# Designing a minibinder for a cupin domain protein

The target is a cupin domain protein from Alphaproteobacteria.

Target sequence: MSKNLNPIVRSCATILTALAISSGAVAQDAALTDPDLYKTLFENDGVRVLEYRDEPGARTSMHEHPAFVVNALSAFERRLTLPDGKVLNRSFVPGQVLFSEGRTHMGENTGTTPTHIIMVELK

Starting binder: MSLEEIEKLKKDLKEKIKENGPEEKEVDNYTIKEYKFPYDKDTTFSILILKDKNGKILLLNIFMKRKGKIKAYGPYSSDFKVLEELFD

A model of the two together, with the target as the first chain:
Amino acid sequence: MSKNLNPIVRSCATILTALAISSGAVAQDAALTDPDLYKTLFENDGVRVLEYRDEPGARTSMHEHPAFVVNALSAFERRLTLPDGKVLNRSFVPGQVLFSEGRTHMGENTGTTPTHIIMVELK
Amino acid sequence: MSLEEIEKLKKDLKEKIKENGPEEKEVDNYTIKEYKFPYDKDTTFSILILKDKNGKILLLNIFMKRKGKIKAYGPYSSDFKVLEELFD
């Protein structure tokens, strides 16, 4: 039995599941679901520019983007998992640009180098 | 797109950039500029530039929005390699 496992926190897990209903829209926004990985650099009525950084082994929550552009600033490898469980494995090199329509996914750094991306979301 | 259409687009965008000042922000060690302008009655262009603290361009993205559909162009665009010449 671990003293680090607070029984009150674990008992409150039921409350967290009951609160999930309203967070579908809010929890799906990447800047809100993973605020320690995504940083908003710039936003206006047409675009939102996010900086994303992580280390090997890091995983995001399942989150949603509108149509977006990835600008890779480093070399890295990622596994993307879609809501239906489909997996996409991708490798990036610095300077690579990739456009995507809006999608929901979670991502994992499956390589040995940090991820560094500037993502441009289109409104 | 033909070479003629690309050269016309390059000329038009250069003129639009001169006519339309950017929205600009400094954040952390980045400078971000966005030029946004109508191109024709159905088409809007947006050009986004991000520079680091030393003035190095880290990204240059061109977005064309036409009738609700968006295309992104850039120096390393997988859609239109020919458009990379716009950023020599």

All structures and binding outcomes here are computed predictions, and none has been measured.

## V27F/K36Y

What do aromatic swaps in the binder's first and second strands do?

Prediction: The variant is predicted to bind far worse than the starting design. V27 originally packs against target L41, and K36 forms a salt bridge with target D45. The variant has no reliable bound structure, so the cause is unclear.

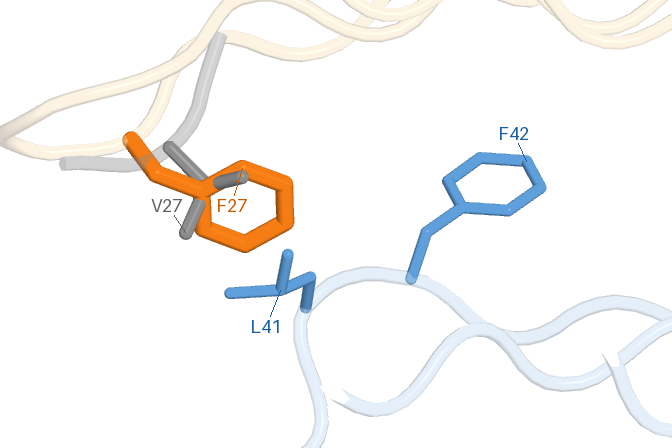
V27F beside target L41 and F42, with the old side chain gray, the new one orange and target residues blue. Only one of the repeated predictions is pictured each time, with dashes for its possible hydrogen bonds; the text goes by what most predictions agree on, which may be fewer bonds.

## E23M/D28E/E34D

How does the binder fare with methionine in strand 1 and two acids changed in length?

Prediction: These swaps are expected to reduce affinity. M23 still touches target F42 but cannot supply E23's hydrogen bond to target N44, and binder K25 loses its bond to the backbone of target L41. E28 and D34 keep their predecessors' polar contacts, so the lost hydrogen bonds are plausible causes.

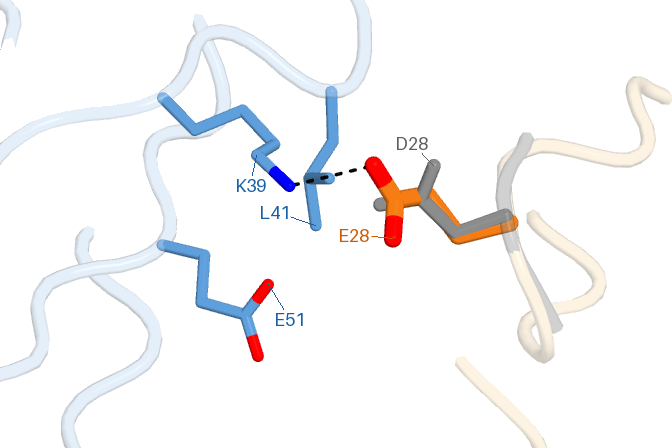
D28E with target K39, L41 and E51.

## E34Y/L50W/F63S

What if strands 2 and 3 each gain a ring while strand 4 loses one?

Prediction: The predicted effect is negative. Y34 and W50 add hydrophobic contacts, but Y34 drops the hydrogen bond to target N44, and little S63 cannot cover target V69 and V120 as phenylalanine does. Binder Y30 also parts from target E51. The added bulk apparently fails to compensate.

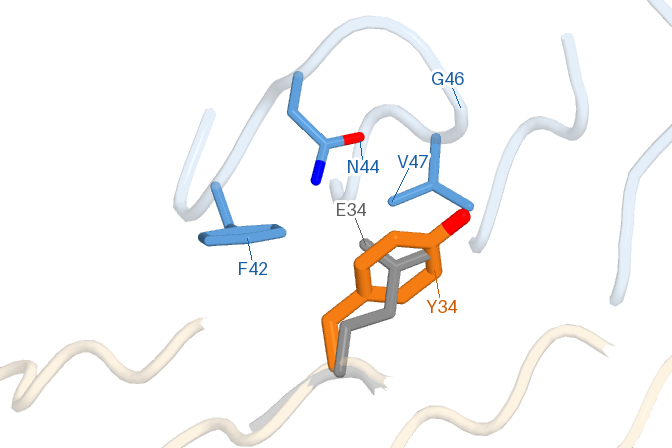
E34Y among target F42, N44, G46 and V47.

## L48V/L60I/Y76V

What comes of β-branched residues in strands 3 and 4 and a loop?

Prediction: This variant is predicted to bind better and becomes the best design so far. Position 48 shifts from target V49 to V47 while keeping V120. Position 60 makes no lasting contact, and V76 gives up most of tyrosine's packing on target G95, Q96 and V97. Binder E34, N61 and I70 newly reach target V47, V69 and F99, respectively, suggesting a closer overall fit.

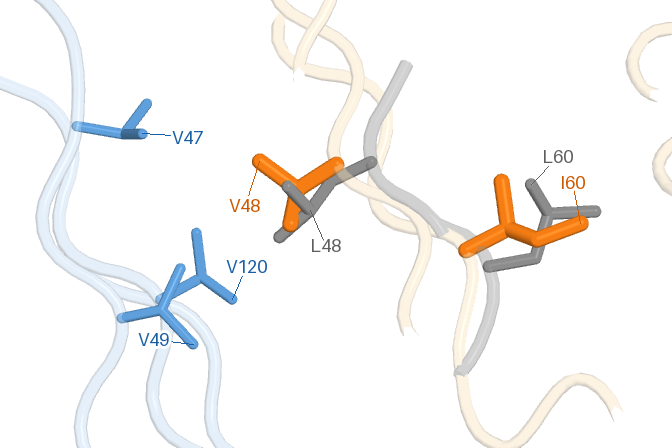
L48V and L60I, shown with target V47, V49 and V120.

## D28I/I70V

With L48V/L60I/Y76V in place, what happens if a loop acid turns hydrophobic and a strand 5 residue shrinks?

Prediction: Affinity is expected to fall sharply. V70 retains the packing on target F99 and L122. I28 loses aspartate's salt bridge to target K39, the likelier cost even though a repulsion from target E51 disappears too.

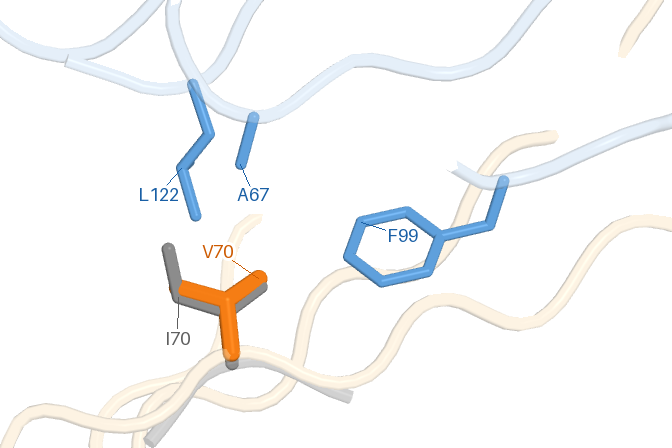
I70V near target A67, F99 and L122.

## E34G/I70F

How do glycine in strand 2 and phenylalanine in strand 5 compare with the best design so far?

Prediction: Predicted binding is about the same, and the swaps are not kept. Binder positions 23 and 34 both lose hydrogen bonds to target N44, while F70 trades target F99 for K123. New bonds from binder Y30 to target H116 and binder K36 to the target's D45 backbone may offset this.

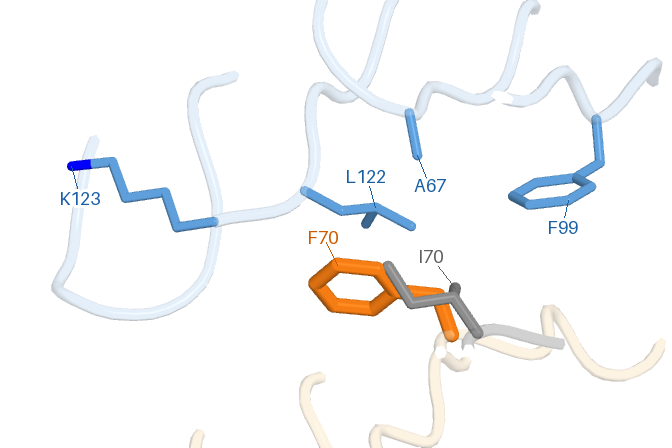
I70F with target A67, F99, L122 and K123.

## K36H/N61K

What follows from histidine in strand 2 and lysine in strand 4?

Prediction: The predicted effect is strongly negative. Beforehand, K36 only grazes the target, whereas N61 lies against target V69 and hydrogen-bonds to target N71. A charge may suit that partly hydrophobic site poorly, but no dependable complex emerges to show it.

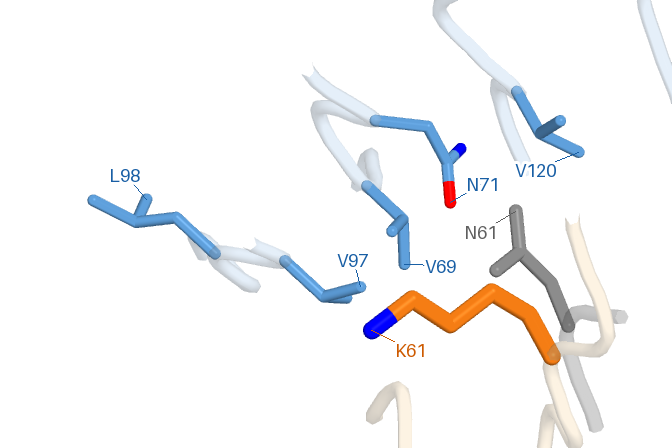
N61K laid onto the earlier design's pose, near target V69, N71, V97 and V120.

## K25E/N61Y

What about reversing a charge in strand 1 and putting tyrosine in strand 4?

Prediction: The variant is predicted to bind much worse, and its placement is uncertain. Glutamate cannot donate the hydrogen bond that lysine gives to the backbone of target L41, and tyrosine may be too large beside target V69 and N71. Either could be responsible.

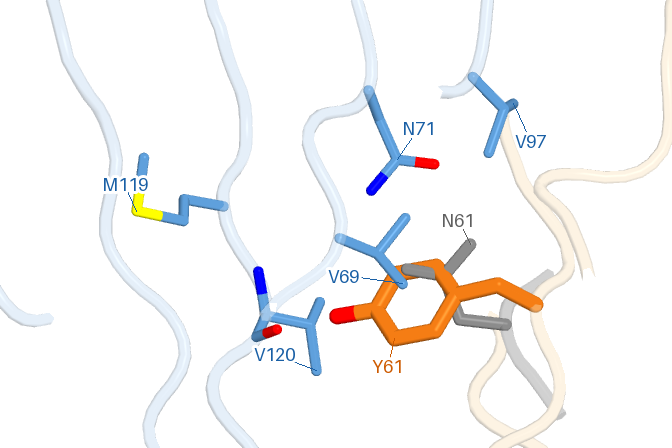
N61Y superimposed on the earlier design's pose, with target V69, N71, V97 and V120.

## V48P/V76Y

Does affinity change with proline in strand 3 and tyrosine restored to the loop?

Prediction: The pair is expected to reduce affinity greatly. Y76 lies along target V97, L98 and F99, but P48 loses target V47, and binder K25 loses its backbone hydrogen bond. Proline lacks the amide hydrogen used in strand pairing, so it may distort the binder's sheet.

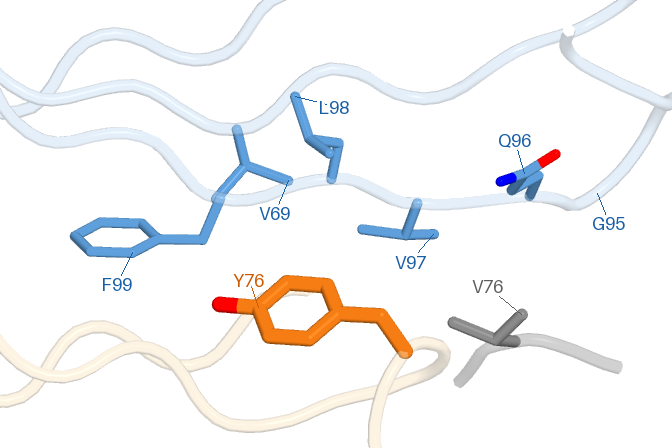
V76Y beside target G95, Q96, V97, L98 and F99.

## I32L/E34Q/N61H

How do fairly conservative swaps in strands 2 and 4 fare?

Prediction: Together they are predicted to bind worse. L32 exchanges target L41 for V49, Q34 preserves glutamate's contacts, and H61 keeps the bond to target N71 while reaching V97. These contacts offer no clear explanation.

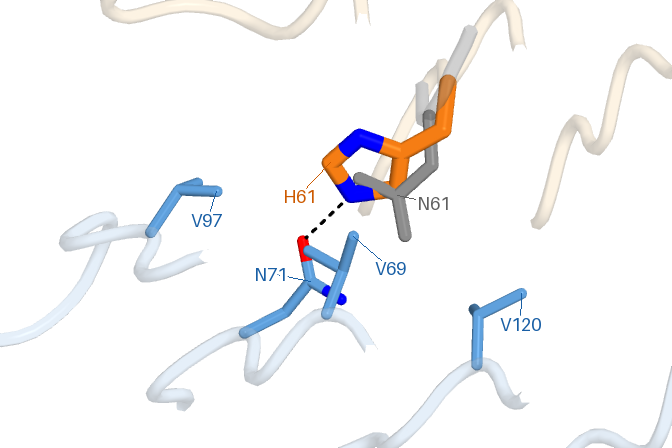
N61H among target V69, N71, V97 and V120.

## Y30H/K36N

What is the effect of two smaller polar residues in strand 2?

Prediction: A large loss of affinity is expected. Y30 rests on target L41 and hydrogen-bonds to target E51, whereas H30 holds no lasting contact. Binder L58 also leaves target L73. Since K36 is already marginal, the missing packing at position 30 is the stronger suspect.

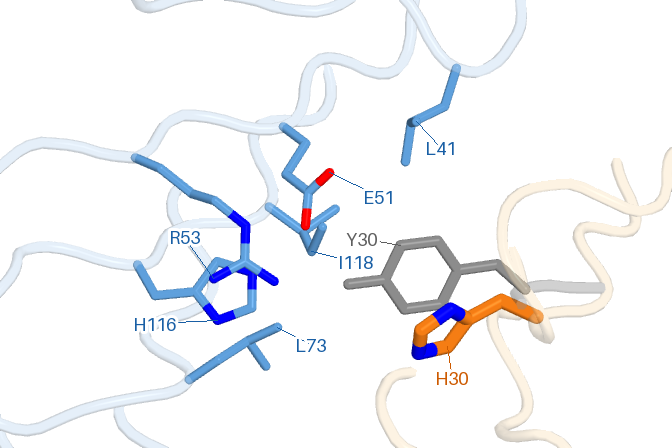
Y30H with target L41, E51, H116 and I118.

## E23P/V48I

What do proline in strand 1 and an extra carbon in strand 3 bring?

Prediction: The predicted effect is very negative. P23 abandons target F42 and N44, and nearby binder K25 loses its backbone hydrogen bond, suggesting a disturbed first strand. I48 keeps target V47 but loses V120, which may also contribute.

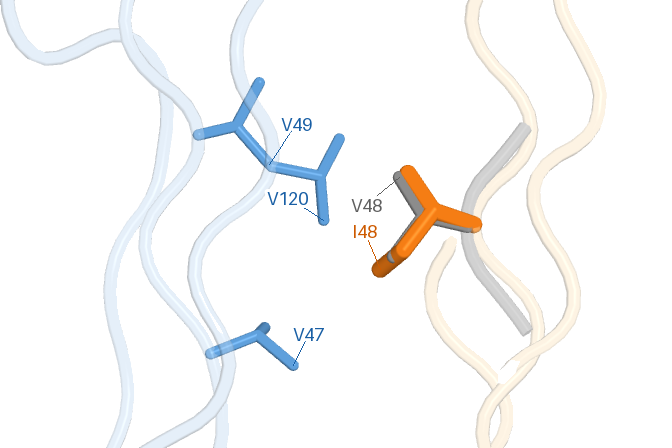
V48I facing target V47, V49 and V120.

## E34K/V48R/V76P

How does the binder respond to positive charges in strands 2 and 3, plus a loop proline?

Prediction: It is predicted to bind far worse, with no trustworthy bound arrangement. V48 normally sits against target V47 and V120, where burying arginine would probably be costly. K34 replaces a contact with target F42, N44 and V47, and P76 restricts the loop, so the blame cannot be assigned.

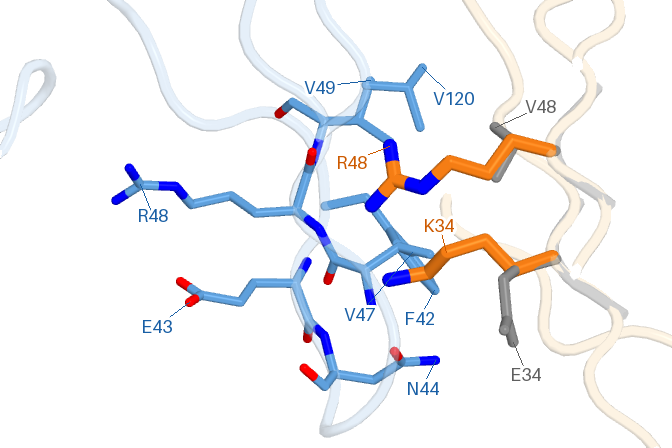
V48R and E34K laid onto the earlier design's pose, near target F42, N44, V47, V49 and V120.

## I32E/E34M

What if the acid in strand 2 moves to position 32, leaving methionine behind?

Prediction: This is expected to reduce affinity substantially. Both residues touch target F42, but E32 loses target L41 and M34 loses target V47 and N44. A carboxylate in this hydrophobic patch is probably unfavorable, despite polar contacts gained elsewhere.

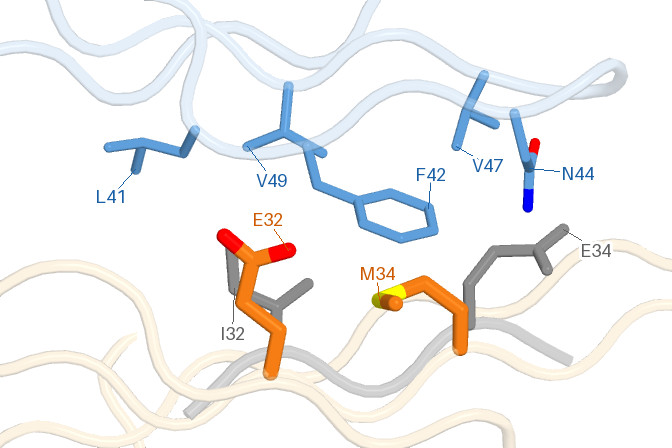
I32E and E34M with target L41, F42, N44, V47 and V49.

## N61Q/A72I/G74L

How do larger side chains in strands 4 and 5 affect binding?

Prediction: Binding is predicted to be much worse. I72 and L74 spread over target V69 and F99, but Q61 loses the hydrogen bond to target N71. Binder F63 comes off target V69, and binder V48 off target V120. The new bulk may displace existing packing.

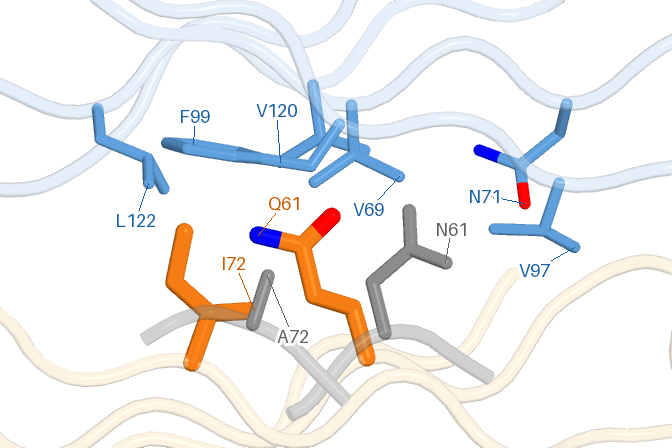
N61Q and A72I among target V69, N71, V97, F99, V120 and L122.

## E34A/P75A

What happens with alanine in strand 2 and in the loop after strand 5?

Prediction: The predicted effect is positive, making this the best design so far. A34 keeps target F42 while giving up N44 and V47, and binder V48 gains target V49. Position 75 is peripheral before and after. Removing a charge from the hydrophobic patch may help, although glycine at 34 brings no gain in its variant and P75A could contribute.

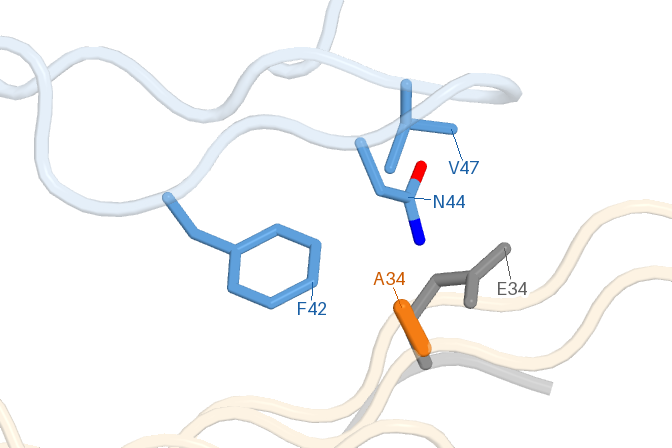
E34A near target F42, N44 and V47.

## K25M/D28W/K65W

With E34A/P75A carried forward, what if charged residues in strand 1, its following loop and strand 4 turn hydrophobic?

Prediction: Expected affinity drops steeply. M25 loses the bond to the backbone of target L41, and W28 touches target K39 without a salt bridge. W65, like lysine, only brushes the target. As with D28I, the missing charge pair is a likely cost, and packing on target V49 and V69 also thins.

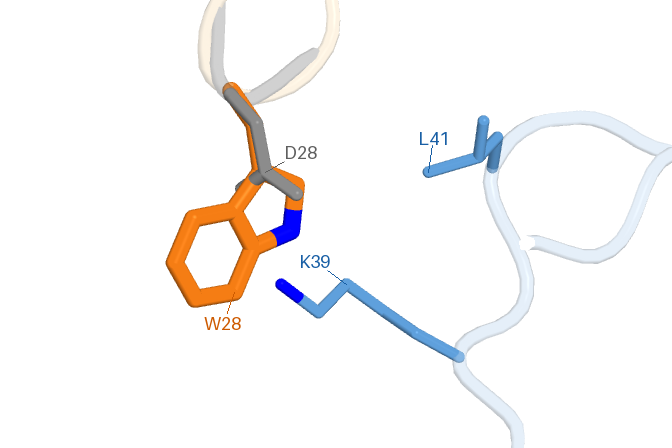
D28W with target K39 and L41, the old binder laid onto the new pose.

## K25S/Y30M/A34V

What results from serine in strand 1, with methionine and valine in strand 2?

Prediction: The predicted effect is neutral, so the best design so far stays. The hydrogen bonds to target L41 and E51 vanish, yet S25 still touches target F42, M30 covers target L41, and V34 adds target V47. Compared with Y30H, this suggests that packing at position 30 matters more than its hydrogen bond.

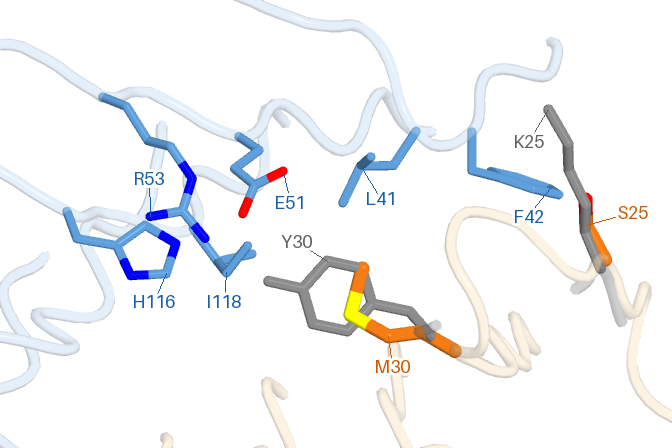
Y30M and K25S with target L41, F42, E51 and I118.

## S77P/V82K

What do proline and lysine in the binder's second helix do?

Prediction: They are expected to enhance affinity, and both are kept. Unlike serine, P77 rests against target G95, while position 82 stays out of contact. Binder Y30 gains target I118, N61 gains target V120, and K65 bonds to the backbone of target K123, though V48 loses target V49. Proline may steady the helix's start, and lysine may suit an exposed site.

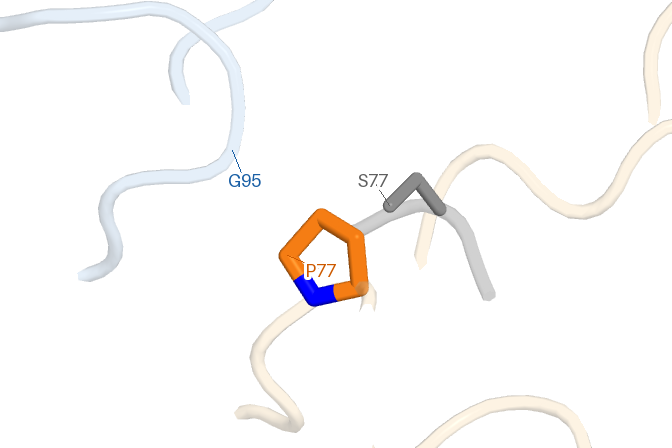
S77P beside target G95.

## The resulting design

The best design overall carries E34A/L48V/L60I/P75A/Y76V/S77P/V82K. It is predicted to bind far better than the start, with a confidently modelled interface.

Final binder: MSLEEIEKLKKDLKEKIKENGPEEKEVDNYTIKAYKFPYDKDTTFSIVILKDKNGKILLINIFMKRKGKIKAYGAVPSDFKKLEELFD

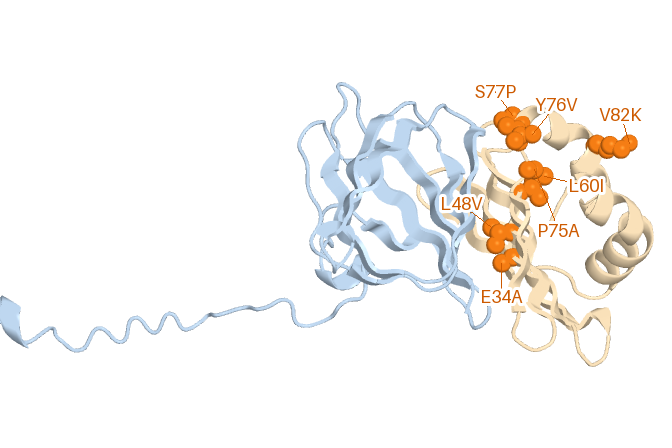
The final complex, with the target pale blue, the binder pale orange and the changed side chains as orange spheres.

## What this target wants

The predictions favor a binder sheet that covers the target's hydrophobic strands with well-fitted side chains. Binder V27, Y30 and I32 cover target L41, with I32 and a small residue at 34 meeting F42. Binder V48, L50, L59 and F63 cover target V47, V69, I118, V120 and L122, while binder I70 and A72 meet target F99. Proline at binder position 77 adds contact with target G95.

Among polar residues, the predictions favor aspartate at binder position 28, opposite target K39, and asparagine at 61, opposite target N71. Every variant replacing either is predicted to bind worse, though always alongside other swaps. The hydrogen bonds from binder E23, K25 and Y30 appear more negotiable.

The predictions disfavor charges at binder positions 32 and 48, prolines within the strands, shrinking F63 to serine, and extra bulk that displaces existing packing. Because every variant combines swaps, these preferences remain inferences.